# Nanobody substitutions against a DUF7673 domain-containing protein

The starting design is a 120-residue nanobody (VHH) that sits on a mostly helical surface of a DUF7673 domain-containing protein.

Target sequence: MWGDAHSPPVQTNKPRKRSMTAKQDSERAALARLIKIAKGDTGQSRRVADFLLAWWNAGSCGSFDLTSLWALDRAIVEDMTVVFGLIGQAGNYPDQLDPALGPEFAAIIAQWRPALAD

Starting design: EVQLVESGGGLVQAGGSLRLSCAASGFTFSLSTMDWYRQAPGKQRVVVASIPSDGSTRYSNSVKGRFTISRDNAKNTVYLQMNSLKPEDTAVYYCAALVILGPGTFRYYWGQGTQVTVSS

The predicted pose of the binder on its target:
Amino acid sequence: MWGDAHSPPVQTNKPRKRSMTAKQDSERAALARLIKIAKGDTGQSRRVADFLLAWWNAGSCGSFDLTSLWALDRAIVEDMTVVFGLIGQAGNYPDQLDPALGPEFAAIIAQWRPALAD
Amino acid sequence: EVQLVESGGGLVQAGGSLRLSCAASGFTFSLSTMDWYRQAPGKQRVVVASIPSDGSTRYSNSVKGRFTISRDNAKNTVYLQMNSLKPEDTAVYYCAALVILGPGTFRYYWGQGTQVTVSS
């Protein structure tokens, strides 16, 4: 094969397969960073939690005020942009996307939505 | 059926200690977030301590350094060790479990509560 787009396609086209896996890894890494931040105790932690919980269930946990982005570090906004795209494309709740996310979101709910305890 | 049963409450002098226990059944305990709440007479019920499934702990400022939440997943039990008790700690203490029921869905479950009274 005289270049990657060629005929004998011994296509260990590893980078392209890695790029599909790399996209999913990048999305999950961004989500993991946001979850870690949401478990913190700062104003930025609260705003990240608001974002994630609006994905979980906006009806019970509230929606996300977009102007909250103005009070977040740029790196956090970049991760939220990645996860916003993930939410739109996946069409799944967090615990449908990955059952291991259920306990993570339960911790965030308990921390930032204690008034929902009936 | 989910059940949470608190025990260990009672009367204690200021400066003393108590250990509360909450035995849980009817859900996957190791995956839940477990909380202790308290309600003083005439006041809203407020969270005191929380221990998610990963074992990290959080405390209200009023009890930080004096109270310790822990869990034993093999026994399906959460504990609250209360040291250096003050009269303002007098309240009914409730065990609570946040349980994921399905996609985007959760519920809190509550025990019956156990009275803690701290005398001067």

Every structure and binding outcome here is predicted from a modelled interface, not measured. Numbering is sequential along each chain and follows no antibody scheme.

The binder's CDR3 supplies much of the interface. Its L98 rests on target A106, I109 and A110, and its I100 on target W56, G102 and A106. Binder P103 and G104 reach target Y93, Q96 and N57, while binder F106, Y108 and framework Y37 and W110 together cover target I109, L116 and A117. In CDR1, L31 meets target P103. In CDR2, P52 lies against target A107, D54 forms a salt bridge with target K39, and R58 engages target K39 and Q111.

All substitutions are in the binder. Each design is made from and compared with the baseline, the best design so far.

## Design 1: R58→Y/G102→N

Binder R58 hydrogen-bonds to the backbone of target K39 and leans on target Q111, while G102 in CDR3 only grazes target W56 and D95. With tyrosine and asparagine in their places, predicted affinity decreases sharply. The model finds no reliable placement for the binder. Losing arginine's long, hydrogen-donating side chain may matter, but the two effects cannot be separated.

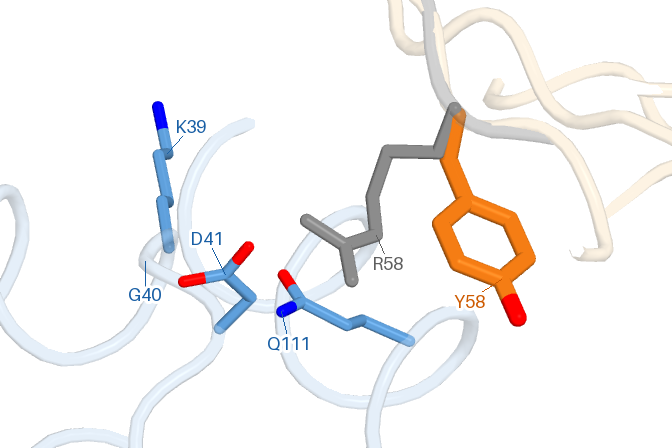
R58→Y overlaid on the baseline pose, with the old side chain gray, the new one orange, and target K39, G40, D41 and Q111 blue. Here and below, any dashes link polar atoms that lie close in one sampled model; the description keeps to bonds found in a majority of the models.

## Design 2: R58→T/G104→L

Threonine shortens the side chain that reaches target K39 and Q111, and leucine replaces the CDR3 glycine whose backbone hydrogen-bonds to target N57. The pair underperforms badly in silico and yields no dependable pose. Threonine is probably too short to match arginine's reach, and the loop may need glycine's flexibility.

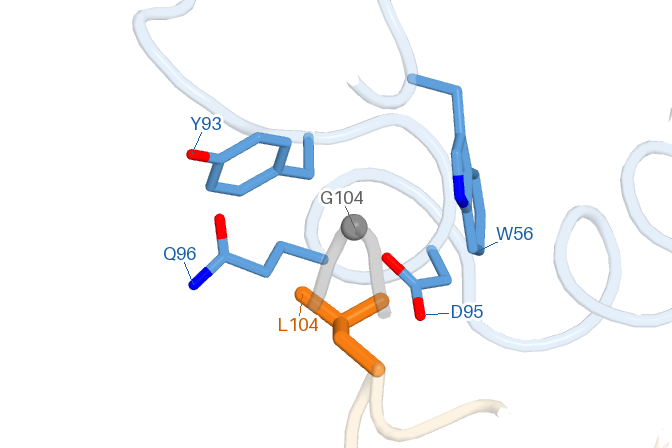
G104→L overlaid on the baseline pose, near target W56, Y93, D95 and Q96.

## Design 3: T33→Y

T33 in CDR1 makes only glancing contact with target P103, A106, A107 and A110. Tyrosine here is expected to enhance affinity, and this design becomes the baseline.

Binder Y33 now lies against target A106, A107 and A110. Elsewhere, binder R58 gains a hydrogen bond to target Q111, and binder P52 loses its packing against target A107. Alanines leave a low, nonpolar face on a helix, and the ring likely fills space above it that threonine leaves open.

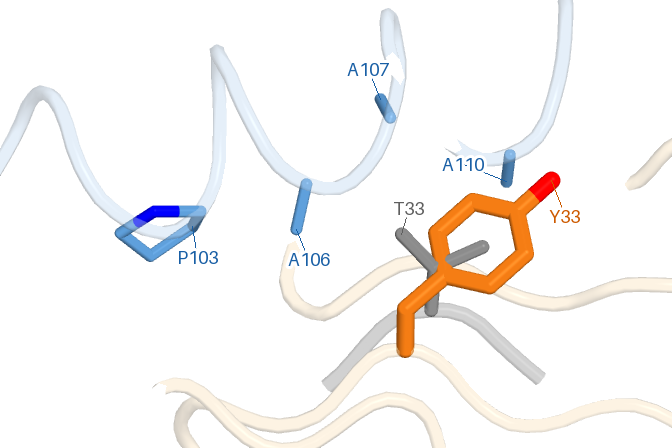
T33→Y beside target P103, A106, A107 and A110.

## Design 4: Y33→F/G104→S

The ring over target A106, A107 and A110 loses its hydroxyl, and the glycine bonded to target N57 gains a small polar side chain. Predicted affinity falls steeply against the Y33 baseline. No trustworthy pose emerges. Even serine may disturb the loop at position 104, although the missing hydroxyl could also contribute.

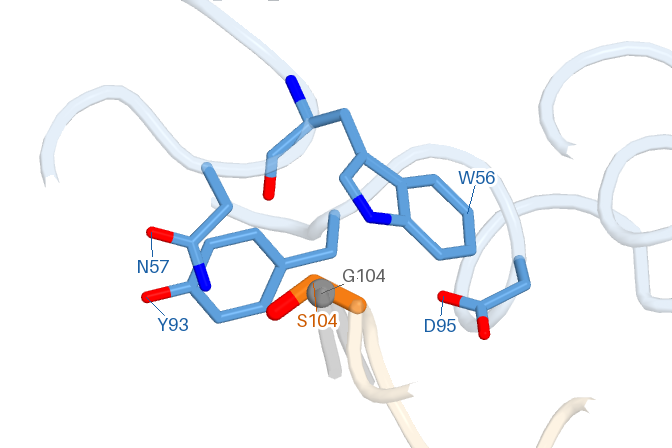
G104→S with target W56, N57, Y93 and D95.

## Design 5: G102→K/P103→S

Binder G102 brushes target D95, and binder P103 rests on target Y93 and Q96. Changing them to lysine and serine is expected to reduce affinity greatly. The binder's placement is uncertain, so nothing supports a salt bridge from the lysine to target D95. Replacing adjacent glycine and proline residues may reshape the loop.

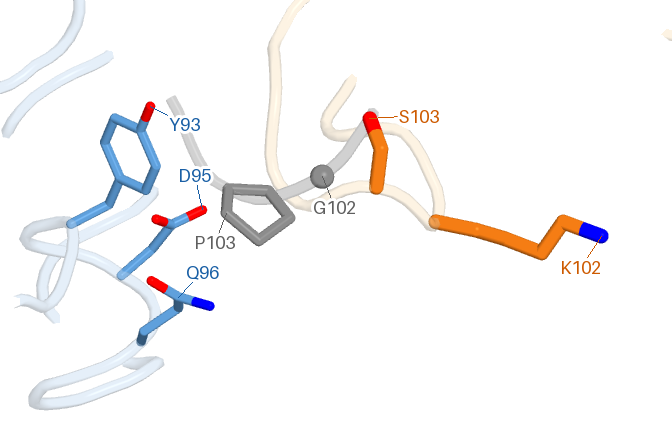
G102→K/P103→S overlaid on the baseline pose, near target Y93, D95 and Q96.

## Design 6: S53→A/L98→Y

S53 in CDR2 scarcely reaches target P103, whereas binder L98 nestles against target A106, I109 and A110. With alanine and tyrosine, the design underperforms by a wide margin in silico. It has no convincing pose. A plausible cause is that tyrosine crowds a site sized for leucine, though this pair does not isolate it.

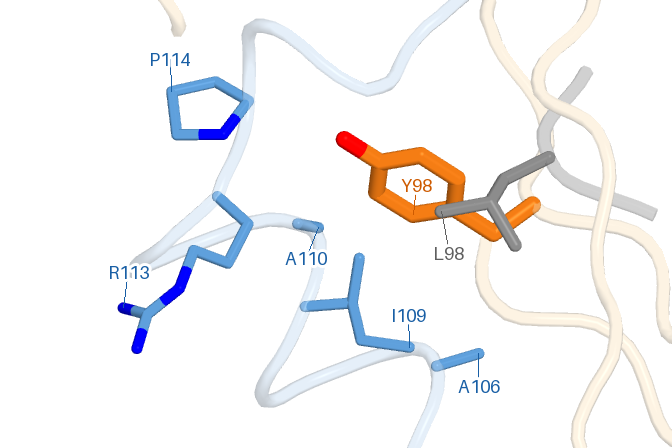
L98→Y with target A106, I109, A110, R113 and P114.

## Design 7: Y108→L

Y108, late in CDR3, covers target L116 and A117. Leucine alone brings a large decrease in predicted affinity, and the model cannot place the binder reliably. Hydrophobicity seems insufficient here, and the patch may need tyrosine's broad, flat ring.

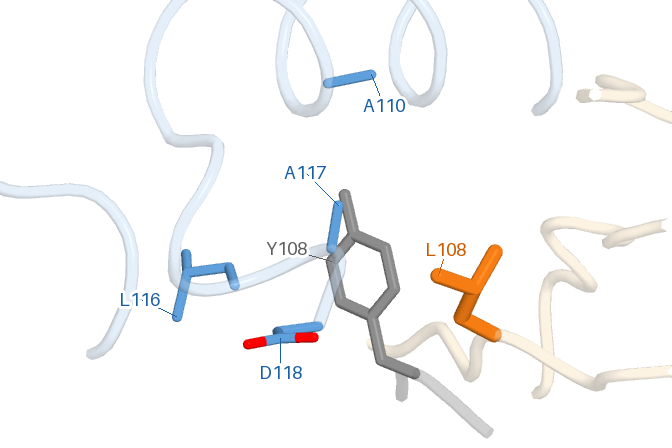
Y108→L with target A110, L116, A117 and D118.

## Design 8: R58→Y/Y108→Q

In the baseline, binder R58 hydrogen-bonds to target Q111 and the target K39 backbone, and binder Y108 lies on target L116 and A117. Substituting tyrosine and glutamine is expected to reduce affinity severely. The pose is too uncertain to interpret, but giving up both a polar anchor and an aromatic contact probably leaves two parts of the interface unsupported.

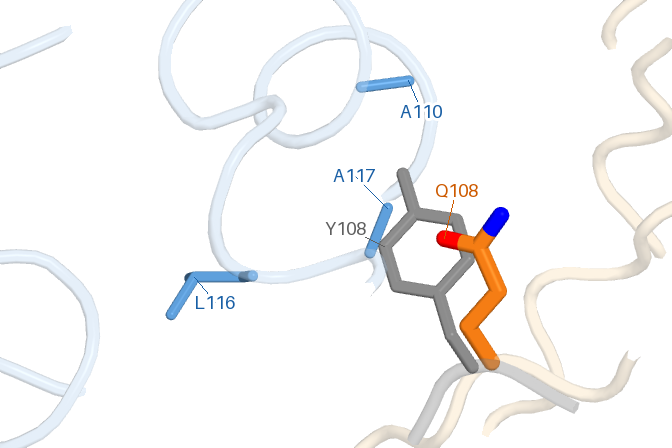
Y108→Q with target A110, L116 and A117.

## Design 9: P103→H/G104→W

Binder P103 contacts target Y93 and Q96, and the backbone of binder G104 bonds to target N57. With aromatic side chains at both, predicted affinity drops far below the baseline. No settled pose results. Tryptophan in place of glycine is a likely source of strain, with histidine's share unknown.

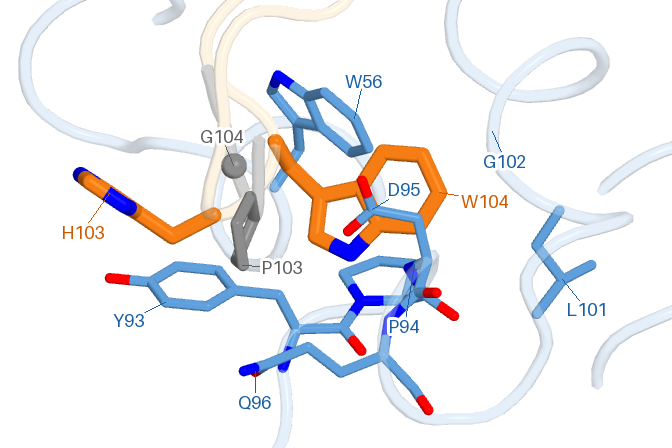
P103→H/G104→W overlaid on the baseline pose, near target W56, Y93, D95 and Q96.

## Design 10: Y33→D/S53→I

Aspartate replaces the ring on target A106, A107 and A110, and isoleucine replaces the serine at the edge of target P103. The design strongly underperforms in silico, without a credible pose. A carboxylate would find little compensation for shedding water on an alanine patch, and the branched isoleucine may add crowding.

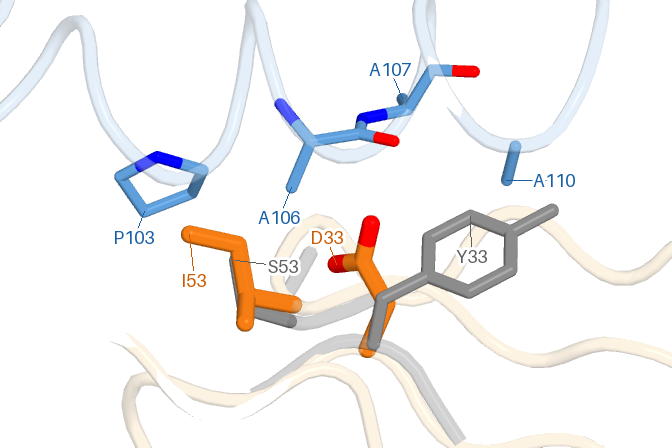
Y33→D/S53→I overlaid on the baseline pose, near target P103, A106, A107 and A110.

## Design 11: Y33→F/T105→I

Binder Y33 spans target A106, A107 and A110, while T105 in CDR3 only skims target W56. Phenylalanine and isoleucine together are expected to reduce affinity, so the baseline stands.

Binder F33 keeps target A107 and A110 but not A106, and binder I105 stays marginal to target W56. Binder F106 gains contact with target W56 and C61. Poorer coverage of the alanines may explain the decrease, as might isoleucine's effect on the loop. Because F33 retains a pose here, G104→S looks the likelier cause of the larger loss in design 4.

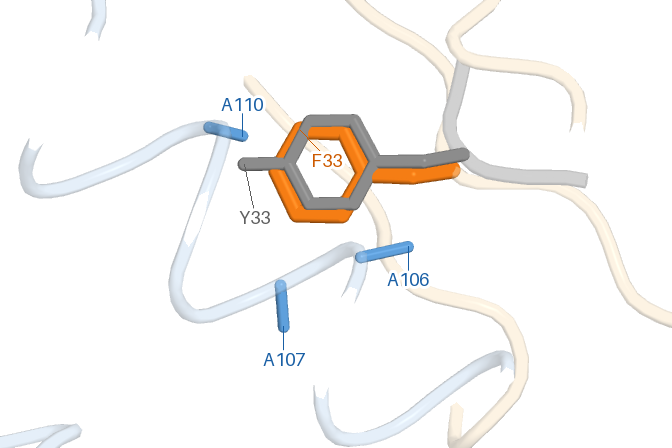
Y33→F with target A106, A107 and A110.

## Design 12: F106→L

F106 in CDR3 sits against target I109 and L116. With leucine, predicted affinity decreases. Binder L106 touches target W56, A106 and I109 but no longer L116, and binder G104 gains a backbone hydrogen bond to target D95. The new contacts apparently do not make up for the ring's reach toward target L116.

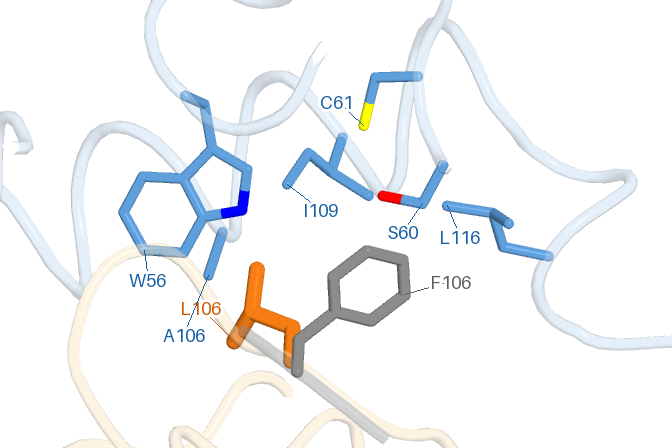
F106→L with target W56, S60, C61, A106, I109 and L116.

## Design 13: G104→F/Y108→N

Phenylalanine replaces the glycine bonded to target N57, and asparagine replaces the tyrosine over target L116 and A117. A large loss of predicted affinity follows, and the binder has no reliable orientation. Either substitution could suffice, one by constraining the loop and the other by removing a broad packing surface.

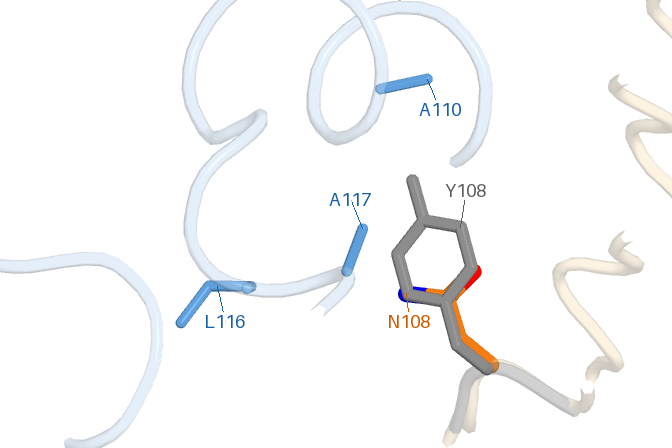
Y108→N overlaid on the baseline pose, near target A110, L116 and A117.

## Design 14: G104→W

Binder G104, whose backbone bonds to target N57, becomes tryptophan with no accompanying change. This is expected to reduce affinity drastically. No dependable pose is found, so histidine is not needed to account for design 9. Together with the leucine, serine and phenylalanine variants, this suggests that position 104 has little room or needs a backbone shape that favors glycine.

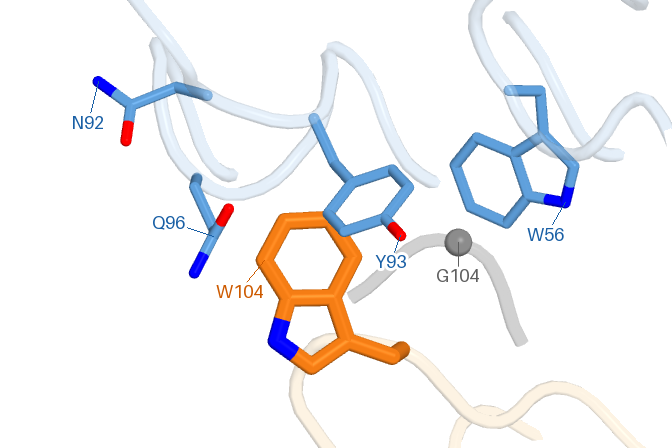
G104→W overlaid on the baseline pose, near target W56, N92, Y93 and Q96.

## Design 15: Y33→V/T105→P

Valine takes the place of the ring on target A106, A107 and A110, and proline that of the threonine grazing target W56. In silico, the combination underperforms heavily and leaves the pose unresolved. Valine probably covers less of the helix. However, the similarly sized threonine supports a pose in the starting design, so proline's restriction of the CDR3 backbone may also matter.

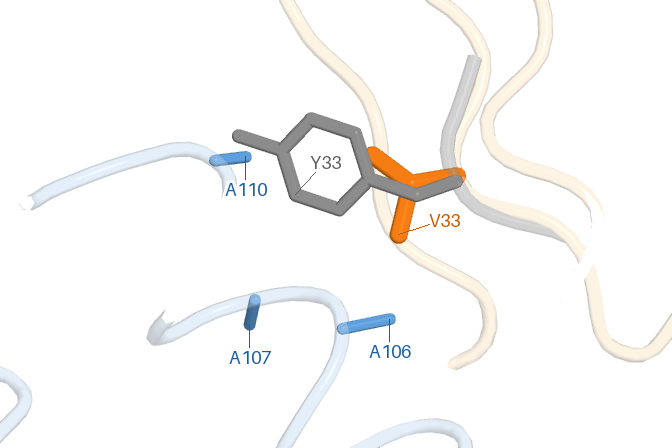
Y33→V overlaid on the baseline pose, near target A106, A107 and A110.

## Design 16: F106→T/Y108→R

Binder F106 contacts target I109 and L116, and binder Y108 contacts target L116 and A117. When threonine and arginine replace these rings, predicted affinity decreases.

Binder T106 meets target W56 and I109, and binder R108 hydrogen-bonds to the backbone of target P114 and L116. Binder I100 shifts from target W56 to target P103, binder G104 gains a backbone bond to target D95, and binder R107 reaches target D118. Binder Y33 loses target A106, and binder W110 loses target A117. Arginine's hydrogen bonds may preserve a pose where leucine at 108 does not, without fully repaying the lost packing.

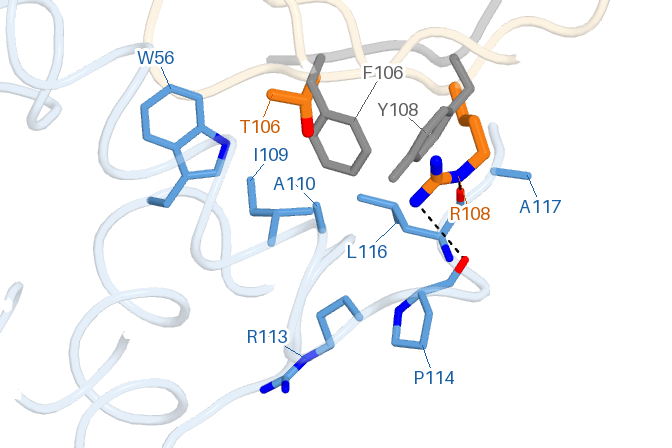
F106→T/Y108→R with target W56, I109, P114, L116 and A117.

## Design 17: P103→W/T105→G

Binder P103 rests on target Y93 and Q96, and binder T105 has only slight contact with target W56. With tryptophan and glycine, the design outperforms the baseline in silico, and both substitutions are carried forward alongside Y33.

Binder W103 keeps proline's packing partners and adds a hydrogen bond to target Q96 and a backbone hydrogen bond to target D95. Binder G105 remains peripheral to target W56, while binder F106 gains target W56, S60 and C61. Removing proline frees a backbone NH and glycine adds flexibility, which may let the loop settle closer. Neither substitution can be credited alone.

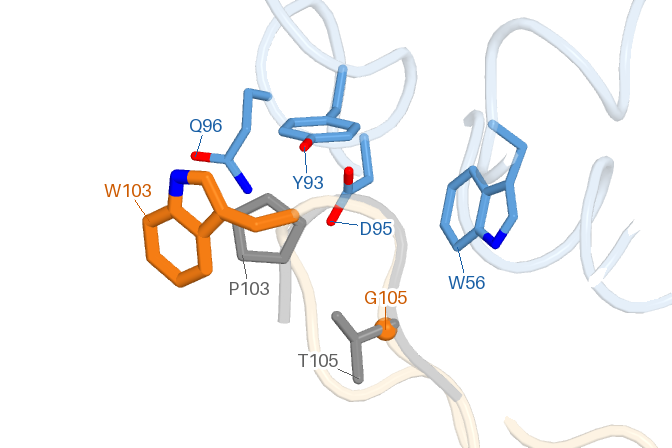
P103→W/T105→G with target W56, Y93, D95 and Q96.

## Design 18: S53→A/W103→Q

Binder S53 lies at the fringe of target P103. Binder W103 packs against target Y93 and Q96 and hydrogen-bonds to target D95 and Q96. With alanine and glutamine, predicted affinity increases, making this the new baseline.

Binder A53 now rests on target P103, a suitable nonpolar partner for a methyl group. Binder Q103 keeps the packing against target Y93 and Q96 without tryptophan's hydrogen bonds, so the contacts only partly explain the joint gain. A large ring is evidently not required at binder position 103.

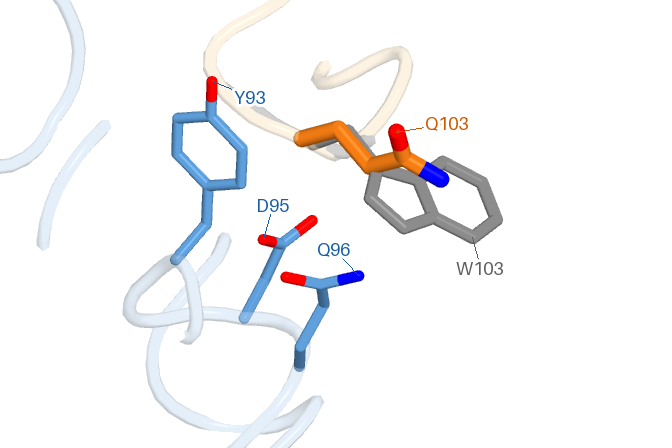
W103→Q with target Y93, D95 and Q96.

## Design 19: L98→F

Binder L98 fits against target A106, I109 and A110. Phenylalanine is expected to reduce affinity greatly, and the baseline is kept. The model offers no reliable pose. As with tyrosine in design 6, a rigid ring probably does not fit the space that leucine occupies.

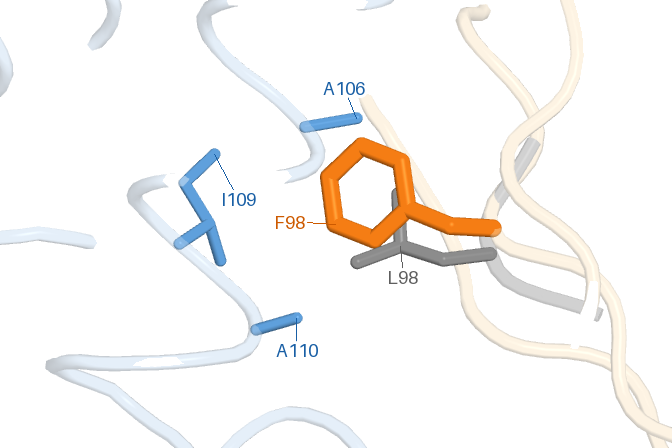
L98→F with target A106, I109 and A110.

## The resulting design: T33→Y/S53→A/P103→Q/T105→G

Design 18 is the best overall. It far outperforms the starting design in silico, and its interface is predicted with moderate confidence.

Final sequence: EVQLVESGGGLVQAGGSLRLSCAASGFTFSLSYMDWYRQAPGKQRVVVASIPADGSTRYSNSVKGRFTISRDNAKNTVYLQMNSLKPEDTAVYYCAALVILGQGGFRYYWGQGTQVTVSS

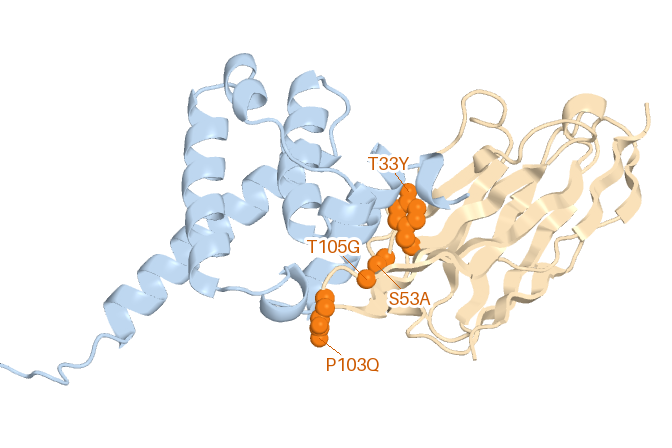
The whole final complex, with the target pale blue, the binder pale orange and the side chains that differ from the start as orange spheres.

## What this target wants from a binder

The predictions favor close nonpolar coverage of the target helix bearing A106, A107, I109 and A110. On the binder, that means tyrosine at 33, the only gain isolated by a single substitution, and leucine at 98. They also favor aromatic rings at binder 106 and 108, with F106 spanning target W56, S60, C61, I109 and L116, and Y108 covering target L116 and A117.

In the middle of CDR3, the models favor glycine at 104, whose backbone bonds to target W56 and N57 in the final design. Binder Q103, G105 and A53 are favored too, though each arrives in a pair. Binder R58 supplies hydrogen bonds to target K39 and Q111 and appears worth keeping, although it is never changed alone. The salt bridge from binder D54 and the packing of binder L31, I100 and W110 persist but are untested.

The predictions argue against a side chain at binder 104, an aromatic ring at 98, and removal of the rings at 106 or 108. On the weaker evidence of paired substitutions, they also disfavor a small or charged residue at 33, proline at 105 and replacement of the binder's G102.